Designing a minibinder against ribosomal protein uL22

The binder covers a surface of Brachyspira uL22, a protein of the large ribosomal subunit, that runs from a helix across a strand to a long loop. Hydrophobic side chains lie there among arginines and lysines. The starting binder has 73 residues and four helices.

Target sequence: MDYKVKVRYLRIGRRKVARLLPFVKGEYVNHAISNLATMPQMSSVVLRKAIKSGIANAIFQSRNINPDTLWVKTAFVDKAPTLKRIRAASRGSADPILKRLSHITIILSDDKKPEKKKLKAKSAKTEEAPKAAEV

Starting binder: GEYEEYYRRLREFMIRMQRYQEDPEDEELLREAEEAYDELEELFDDEGFVEFLQELEETDPELFEEFFSFFFQ

A model of the two together, with the target as the first chain:
């Protein structure tokens, strides 16, 4: 089951957020929080708060969920959308402050975390390296 | 204490944003909210402010949640 968190109304540099996303994508939430907790940037506080909000949402919706099973399935940052056509009646949201905002989206999942494929190419060659030789 | 200026700036931001949200057609309140937002944005690169927020989550979690509620929907 997926639990979505969206941060809006916060003007923070998209590149500053994007630089931290590799440290949270695909990580279990407790590990992602620990990674972020040691960083001095404002974007780390925002991301950590967003992940914690997602954990709280998951616990509220699924009372028996084990937070240790939650992991960051998706994390990205976009420009805030233009308000003109999205609301159709866009006239009601002529809020100039909203034009300056970035959107951060985080989706947590309690599904089985997929295996990372980065280094599996690996030991296909298997020979057992430490043949040790032999004396 | 040692974060007294950060508390003041945080509260000022929230007050100006709240006034604007209660009367969004008032152009003077909009201008004040924009100034408060720009002042807050300057703090995003202040490592002391970031440390302040990290500690605020533990020492005054209600204020921490109230501040971030402006950004989480």
């Amino acid at each position: 089951m997926d639990y979505k968190v969206k941060v809006r109304y916060l003007r923070i540099g998209r590149r500053k957020v994007a630089r931290l996303l590799p440290f949270v994508k695909g990580e279990y939430v407790n590990h992602a929080i620990s990674n972020l907790a040691t960083m001095p940037q404002m974007s780390s506080v925002v991301l950590r708060k967003a992940i914690k909000s997602g954990i709280a949402n998951a616990i509220f919706q699924s009372r028996n969920i084990n937070p240790d099973t939650l992991w960051v399935k998706t994390a990205f940052v976009d420009k805030a959308p233009t308000l003109k056509r999205i609301r159709a009646a866009s006239r009601g949201s002529a809020d100039p402050i909203l034009k300056r905002l970035s959107h951060i989206t985080i989706i947590l999942s309690d599904d089985k975390k997929p295996e990372k494929k980065k280094l599996k190419a690996k030991s296909a060659k298997t020979e057992e390296a430490p043949k040790a030789a032999e004396v | 204490g040692e974060y007294e200026e950060y508390y003041r700036r945080l509260r000022e931001f929230m007050i100006r944003m709240q006034r604007y949200q209660e009367d969004p057609e008032d152009e003077e309140l909009l201008r004040e909210a924009e100034e408060a937002y720009d002042e807050l944005e300057e703090l995003f690169d202040d490592e002391g402010f970031v440390e302040f927020l990290q500690e605020l989550e533990e020492t005054d979690p209600e204020l921490f949640e109230e501040f971030f509620s402006f950004f989480f929907q």

All structures and changes in binding here come from computation, not experiment. Each design is made from the baseline, the best design so far, and compared with it. Substitutions are always in the binder.

Design 1. Phe68Ala makes predicted binding much weaker. In the baseline, Phe68 of helix 4 packs against target Val45 and Lys49, and with alanine the model finds no reliable arrangement of the complex. A methyl group probably cannot fill the space left by the ring. The baseline stays.

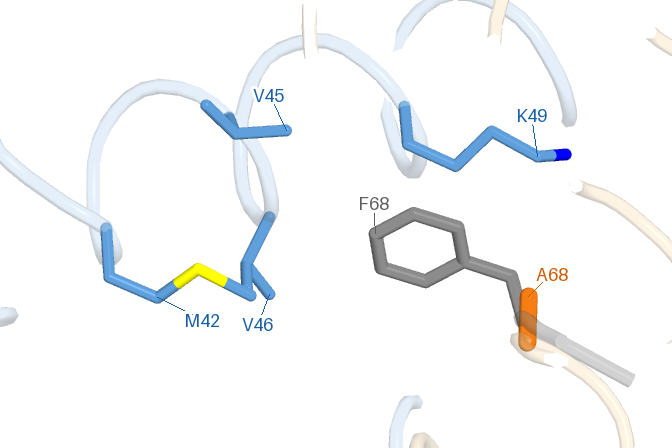
Phe68Ala, overlaid on the baseline pose near target Val45 and Lys49, with the old side chain gray, the new one orange and target residues blue. Here and below, any dashes link polar atoms that lie close in one sampled model; some don't hold up in repeat predictions, and the text doesn't count them.

Design 2. With Glu41Gln/Leu53Tyr, the modelled interface deteriorates. Glu41 in helix 2 forms a salt bridge with target Arg11, which the neutral glutamine only grazes. In helix 3, Tyr53 keeps the leucine's contact with target Met42 and adds Val45. The lost charge pair may outweigh the extra packing, but the effects cannot be separated. Neither substitution is kept.

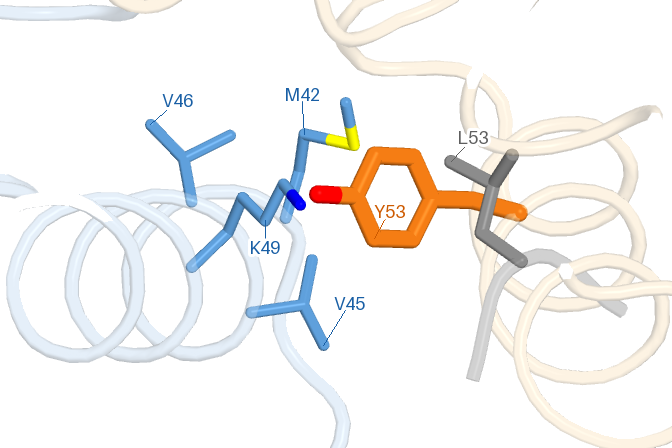
Leu53Tyr beside target Met42 and Val45.

Design 3. Leu30Glu/Asp45Asn is less likely to bind, by the model. Both positions are in helix 2. Leu30 rests on target Pro96 and Ile97, whereas glutamate merely brushes target Arg87. Asn45 lacks the charge for the aspartate's salt bridge to target Lys16. Either loss could matter, and both substitutions are dropped.

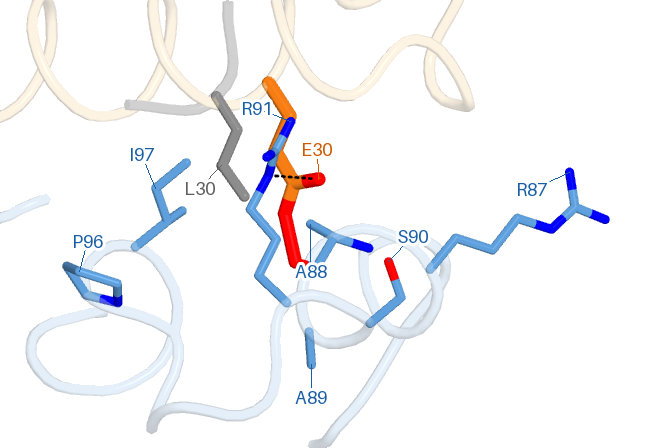
Leu30Glu with target Arg87, Pro96 and Ile97.

Design 4. Predicted binding is far weaker for Asp45Arg/Phe72Gln, and the complex cannot be modelled with confidence. Arginine puts a positive charge where Asp45 pairs with target Lys16. Glutamine replaces a ring in the binder's tail that packs on target Val5, Val7, Lys49 and Ala50. Repulsion and lost burial are both plausible causes. The baseline is unchanged.

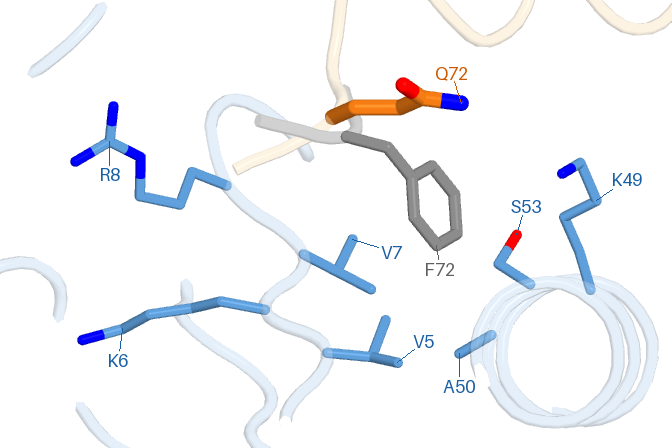
Phe72Gln, overlaid on the baseline pose near target Val5, Val7, Lys49 and Ala50.

Design 5. Leu30Arg weakens predicted binding. The leucine's packing on target Pro96 and Ile97 gives way to a complex with no dependable pose. Together with design 3, this suggests that a charged side chain is a poor substitute while position 30 lies against that nonpolar patch. Leu30 stays.

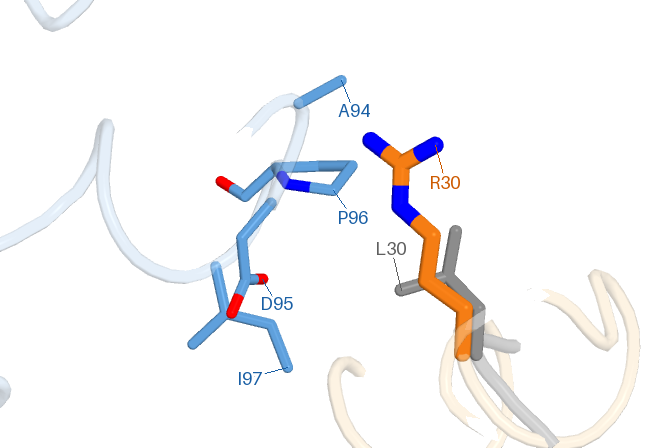
Leu30Arg, overlaid on the baseline pose near target Pro96 and Ile97.

Design 6. With Phe71Met, the modelled interface improves. Phe71, at the end of helix 4, makes a backbone hydrogen bond with target Arg8 and packs on target Tyr9 and Leu10. Met71 only skims target Leu10 and Met42, so its own contacts do not explain the gain. The binder shifts, however, bringing its Phe64 onto target Val45 and its Phe72 onto target Val46, while loosening elsewhere. A flexible side chain may let helix 4 sit better. This becomes the baseline.

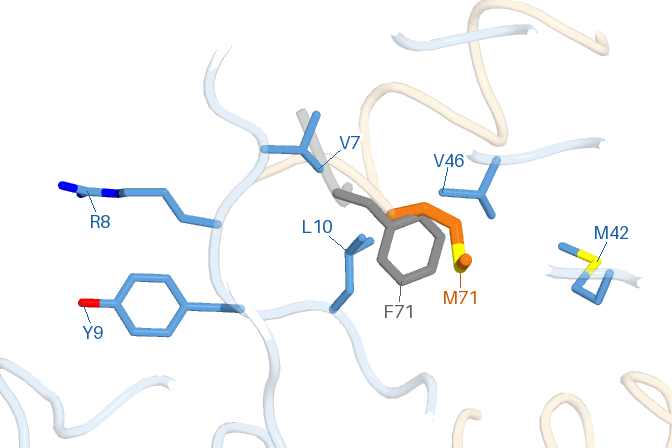
Phe71Met among target Arg8, Tyr9, Leu10 and Met42.

Design 7. Leu30Asn/Gln54Lys leaves predicted binding about the same. In the shifted pose Leu30 hardly reaches the target, so an asparagine with no lasting contact probably gives up little. In helix 3, Lys54 preserves the glutamine's hydrogen bonds to the backbone of target Ala37 and Met39. It adds packing on target Val45, while binder Val50 leaves target Pro40. The pair is not carried forward.

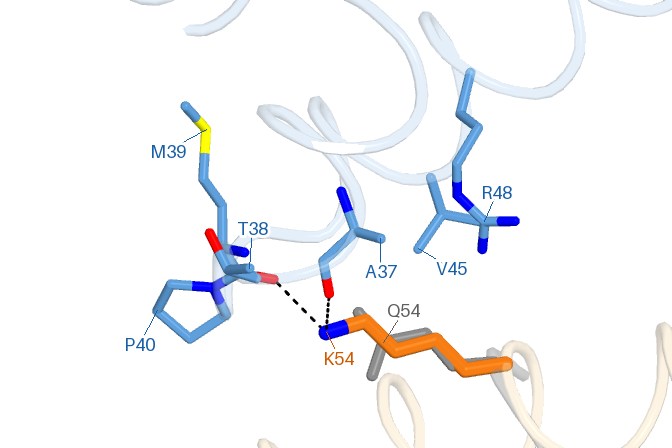
Gln54Lys with target Ala37, Met39 and Val45.

Design 8. Phe44Glu/Phe49Leu is much less likely to bind, by the model. Phe44 of helix 2 packs on target Ile12 and Met42, and glutamate makes only glancing contact. In helix 3, Leu49 sits closer against target Met42 than the phenylalanine does. The pose moves, and binder Asp38 and Glu41 lose their salt bridges to target Arg11. A charge at a hydrophobic contact is the likelier culprit, though it is not tested alone. The baseline holds.

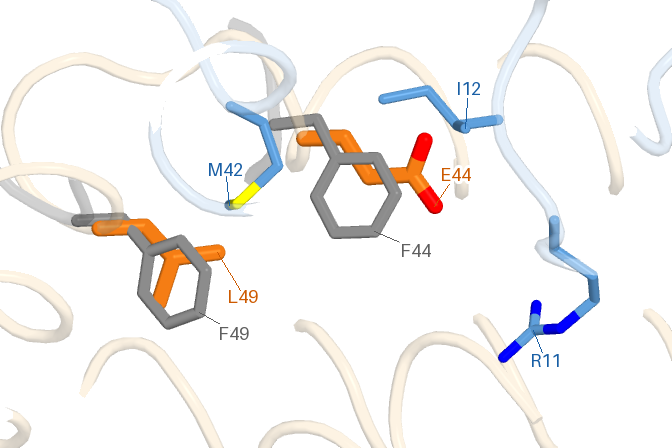
Phe44Glu and Phe49Leu with target Arg11, Ile12 and Met42.

Design 9. Val50Met causes a large drop in predicted binding. Val50 of helix 3 fits against target Pro40, Gln41 and Met42, and with methionine no convincing pose emerges. Both side chains are hydrophobic, so the trouble is probably shape: the longer one may not fit. Valine is retained.

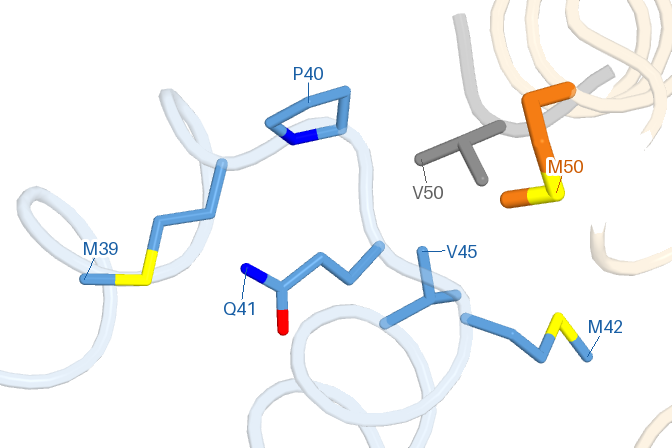
Val50Met against target Pro40, Gln41 and Met42.

Design 10. With Gln54His/Phe72Ile, the modelled interface improves greatly. Gln54 bonds to the backbone of target Ala37 and Met39. His54 instead hydrogen-bonds to target Ser44 and the backbone of Leu36, and packs on target Ala37, Ser44, Val45 and Arg48. An imidazole ring suits such a site, offering both polar atoms and a flat face. Ile72 keeps only target Leu10 from the phenylalanine's broad contact. The binder shifts, losing the salt bridges of its Asp38, Glu41 and Asp45, while its Met17 reaches target Arg11 and its Glu34 meets target Asp95. Histidine looks like the source of the gain, but is not isolated. Both substitutions join Met71 in the new baseline.

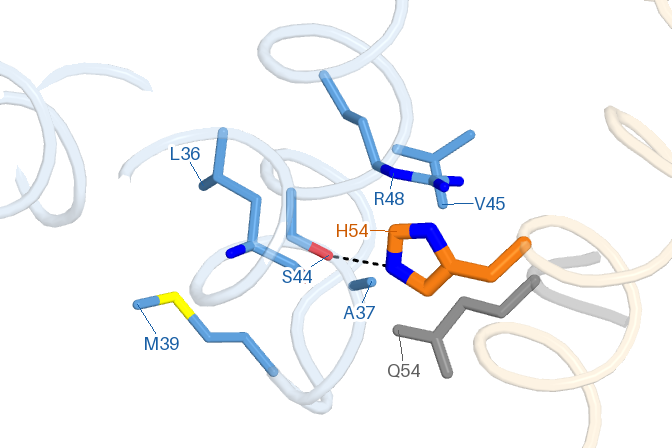
Gln54His among target Leu36, Ala37, Ser44, Val45 and Arg48.

Design 11. Glu34Ile/Phe68Met makes predicted binding far weaker. Glu34 of helix 2 lies against target Ile97 and, despite their like charges, target Asp95. Isoleucine removes that apparent repulsion and packs on target Pro96 and Ile97, while Met68 keeps the ring's contacts with target Val46 and Lys49. Yet the binder moves, and His54 loses its hold on target Leu36 and Ala37, which may be the real cost. Both substitutions are discarded.

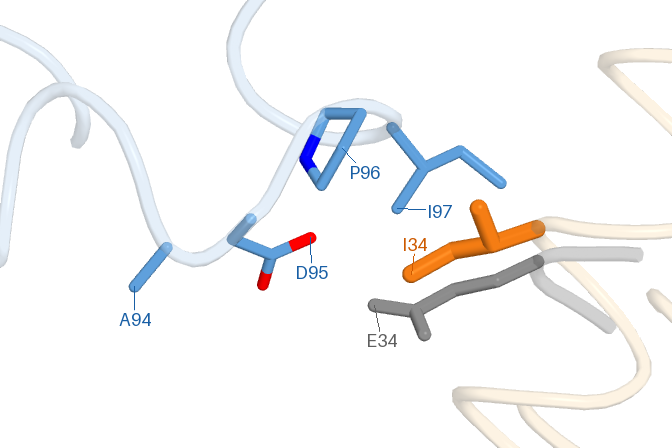
Glu34Ile near target Asp95, Pro96 and Ile97.

Design 12. Glu41Ser is less likely to bind, by the model. Glu41 now only grazes target Lys16 and Arg100, and serine packs on target Arg11. In the altered pose binder Asp38 regains its salt bridge to that arginine, while binder Met17 leaves it. The contacts give no clear explanation. Since design 2 also removes this charge, a general attraction to the basic surface may contribute. Glu41 remains.

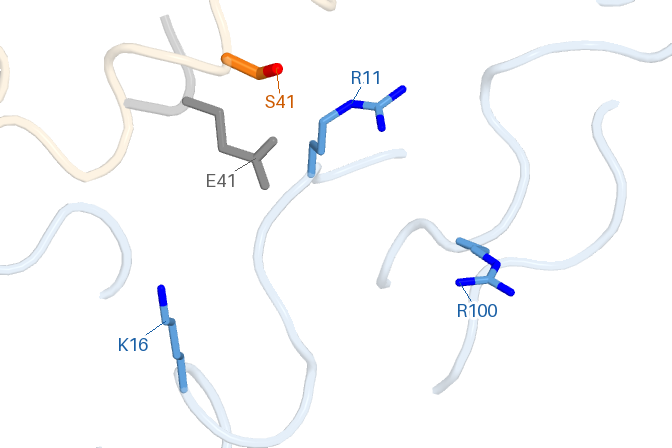
Glu41Ser with target Arg11, Lys16 and Arg100.

Design 13. The modelled interface deteriorates sharply with Phe44Leu/Glu58Arg. Leu44 still packs on target Met42, as the phenylalanine does. Glu58 of helix 3 forms salt bridges with target Arg48 and Lys52, whereas arginine finds no stable partner. Reversing the charge beside these basic residues probably hurts, though the smaller side chain at 44 may share the blame. The baseline stands.

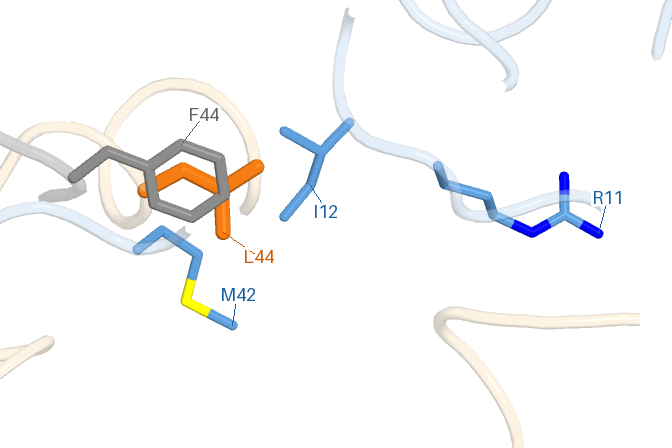
Phe44Leu with target Arg11, Ile12 and Met42.

Design 14. Glu34Ile, now alone, gives much weaker predicted binding. Isoleucine keeps the contact with target Ile97 but leaves Asp95. As the pose shifts, binder Glu58 loses target Lys52 and binder Ile72 trades target Leu10 for Val7. Glutamate may help set the binder's overall placement, despite its acidic neighbor. This substitution could account for design 11, leaving the effect of Phe68Met unknown. Glu34 is kept.

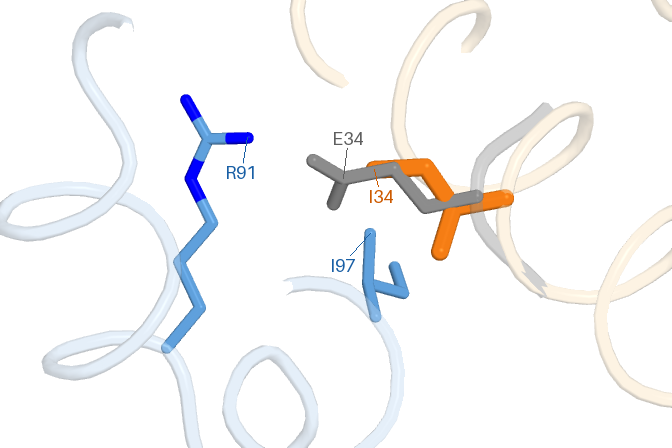
Glu34Ile near target Arg91 and Ile97, with the baseline binder overlaid on the new pose.

Design 15. Met71Phe/Ile72Pro is far less likely to bind, by the model, and has no trustworthy pose. In the baseline, Met71 packs on target Arg11 and Ile12 and makes a backbone hydrogen bond with Arg11, while Ile72 packs on target Leu10. Phenylalanine undoes design 6, and proline restricts the backbone and removes an amide hydrogen. Either could disturb the tail's fit, and neither is adopted.

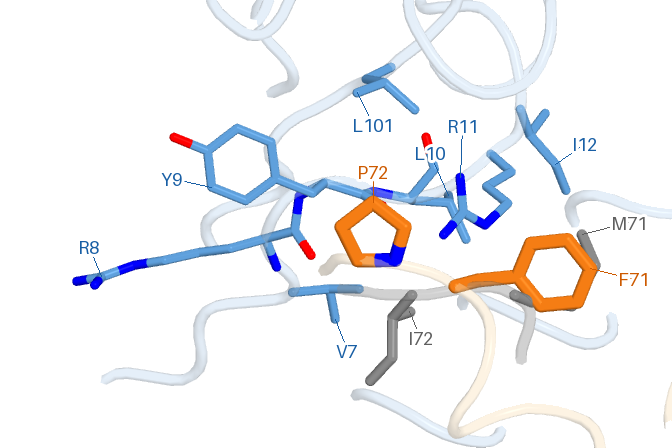
Met71Phe and Ile72Pro, overlaid on the baseline pose near target Leu10, Arg11 and Ile12.

Design 16. For Tyr37Leu/Glu65Tyr, predicted binding falls steeply. Tyr37 of helix 2 hydrogen-bonds to the backbone of target Arg11 and packs on target Arg11, Pro96 and Ile97. Leucine loses the bond and the proline contact. In helix 4, Tyr65 replaces the glutamate's salt bridge to target Lys49 with packing alone, and the pose shifts. Either lost polar interaction could be responsible. The baseline is retained.

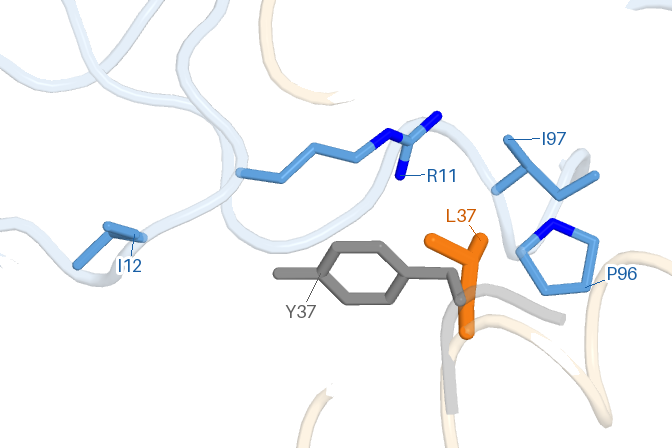
Tyr37Leu with target Arg11, Pro96 and Ile97.

The best overall is design 10, carrying Gln54His/Phe71Met/Phe72Ile. Its interface is modelled with confidence, and its predicted binding is far stronger than at the start.

Final binder: GEYEEYYRRLREFMIRMQRYQEDPEDEELLREAEEAYDELEELFDDEGFVEFLHELEETDPELFEEFFSFMIQ

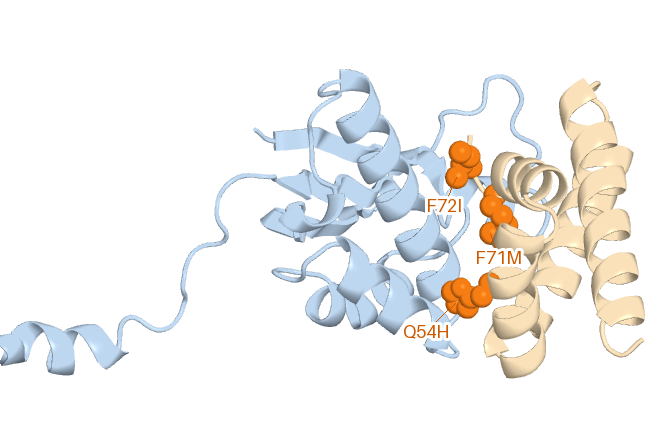
The final complex, with the target pale blue, the binder pale orange and side chains that differ from the start as orange spheres.

The predictions favor a hydrophobic center over target Pro40, Met42, Val45 and Val46, with a compact valine at binder position 50 and large rings at 44 and 68. Beside it they favor histidine at 54, packing and hydrogen-bonding around target Ser44. Along target Tyr9 to Ile12, they favor Met71 and Ile72 in a tail that makes backbone hydrogen bonds, with binder Tyr37 linking target Arg11 to Pro96 and Ile97. Binder glutamates 57, 58 and 65 meet target Arg48, Lys52 and Lys49, and those at 34 and 41 are worth keeping despite unpromising contacts.

The evidence is firmest for single substitutions, which argue against alanine at 68, methionine at 50, isoleucine at 34 and serine at 41. More tentatively, avoid charges on hydrophobic patches, positive residues facing the target's basic ones, and proline in the tail.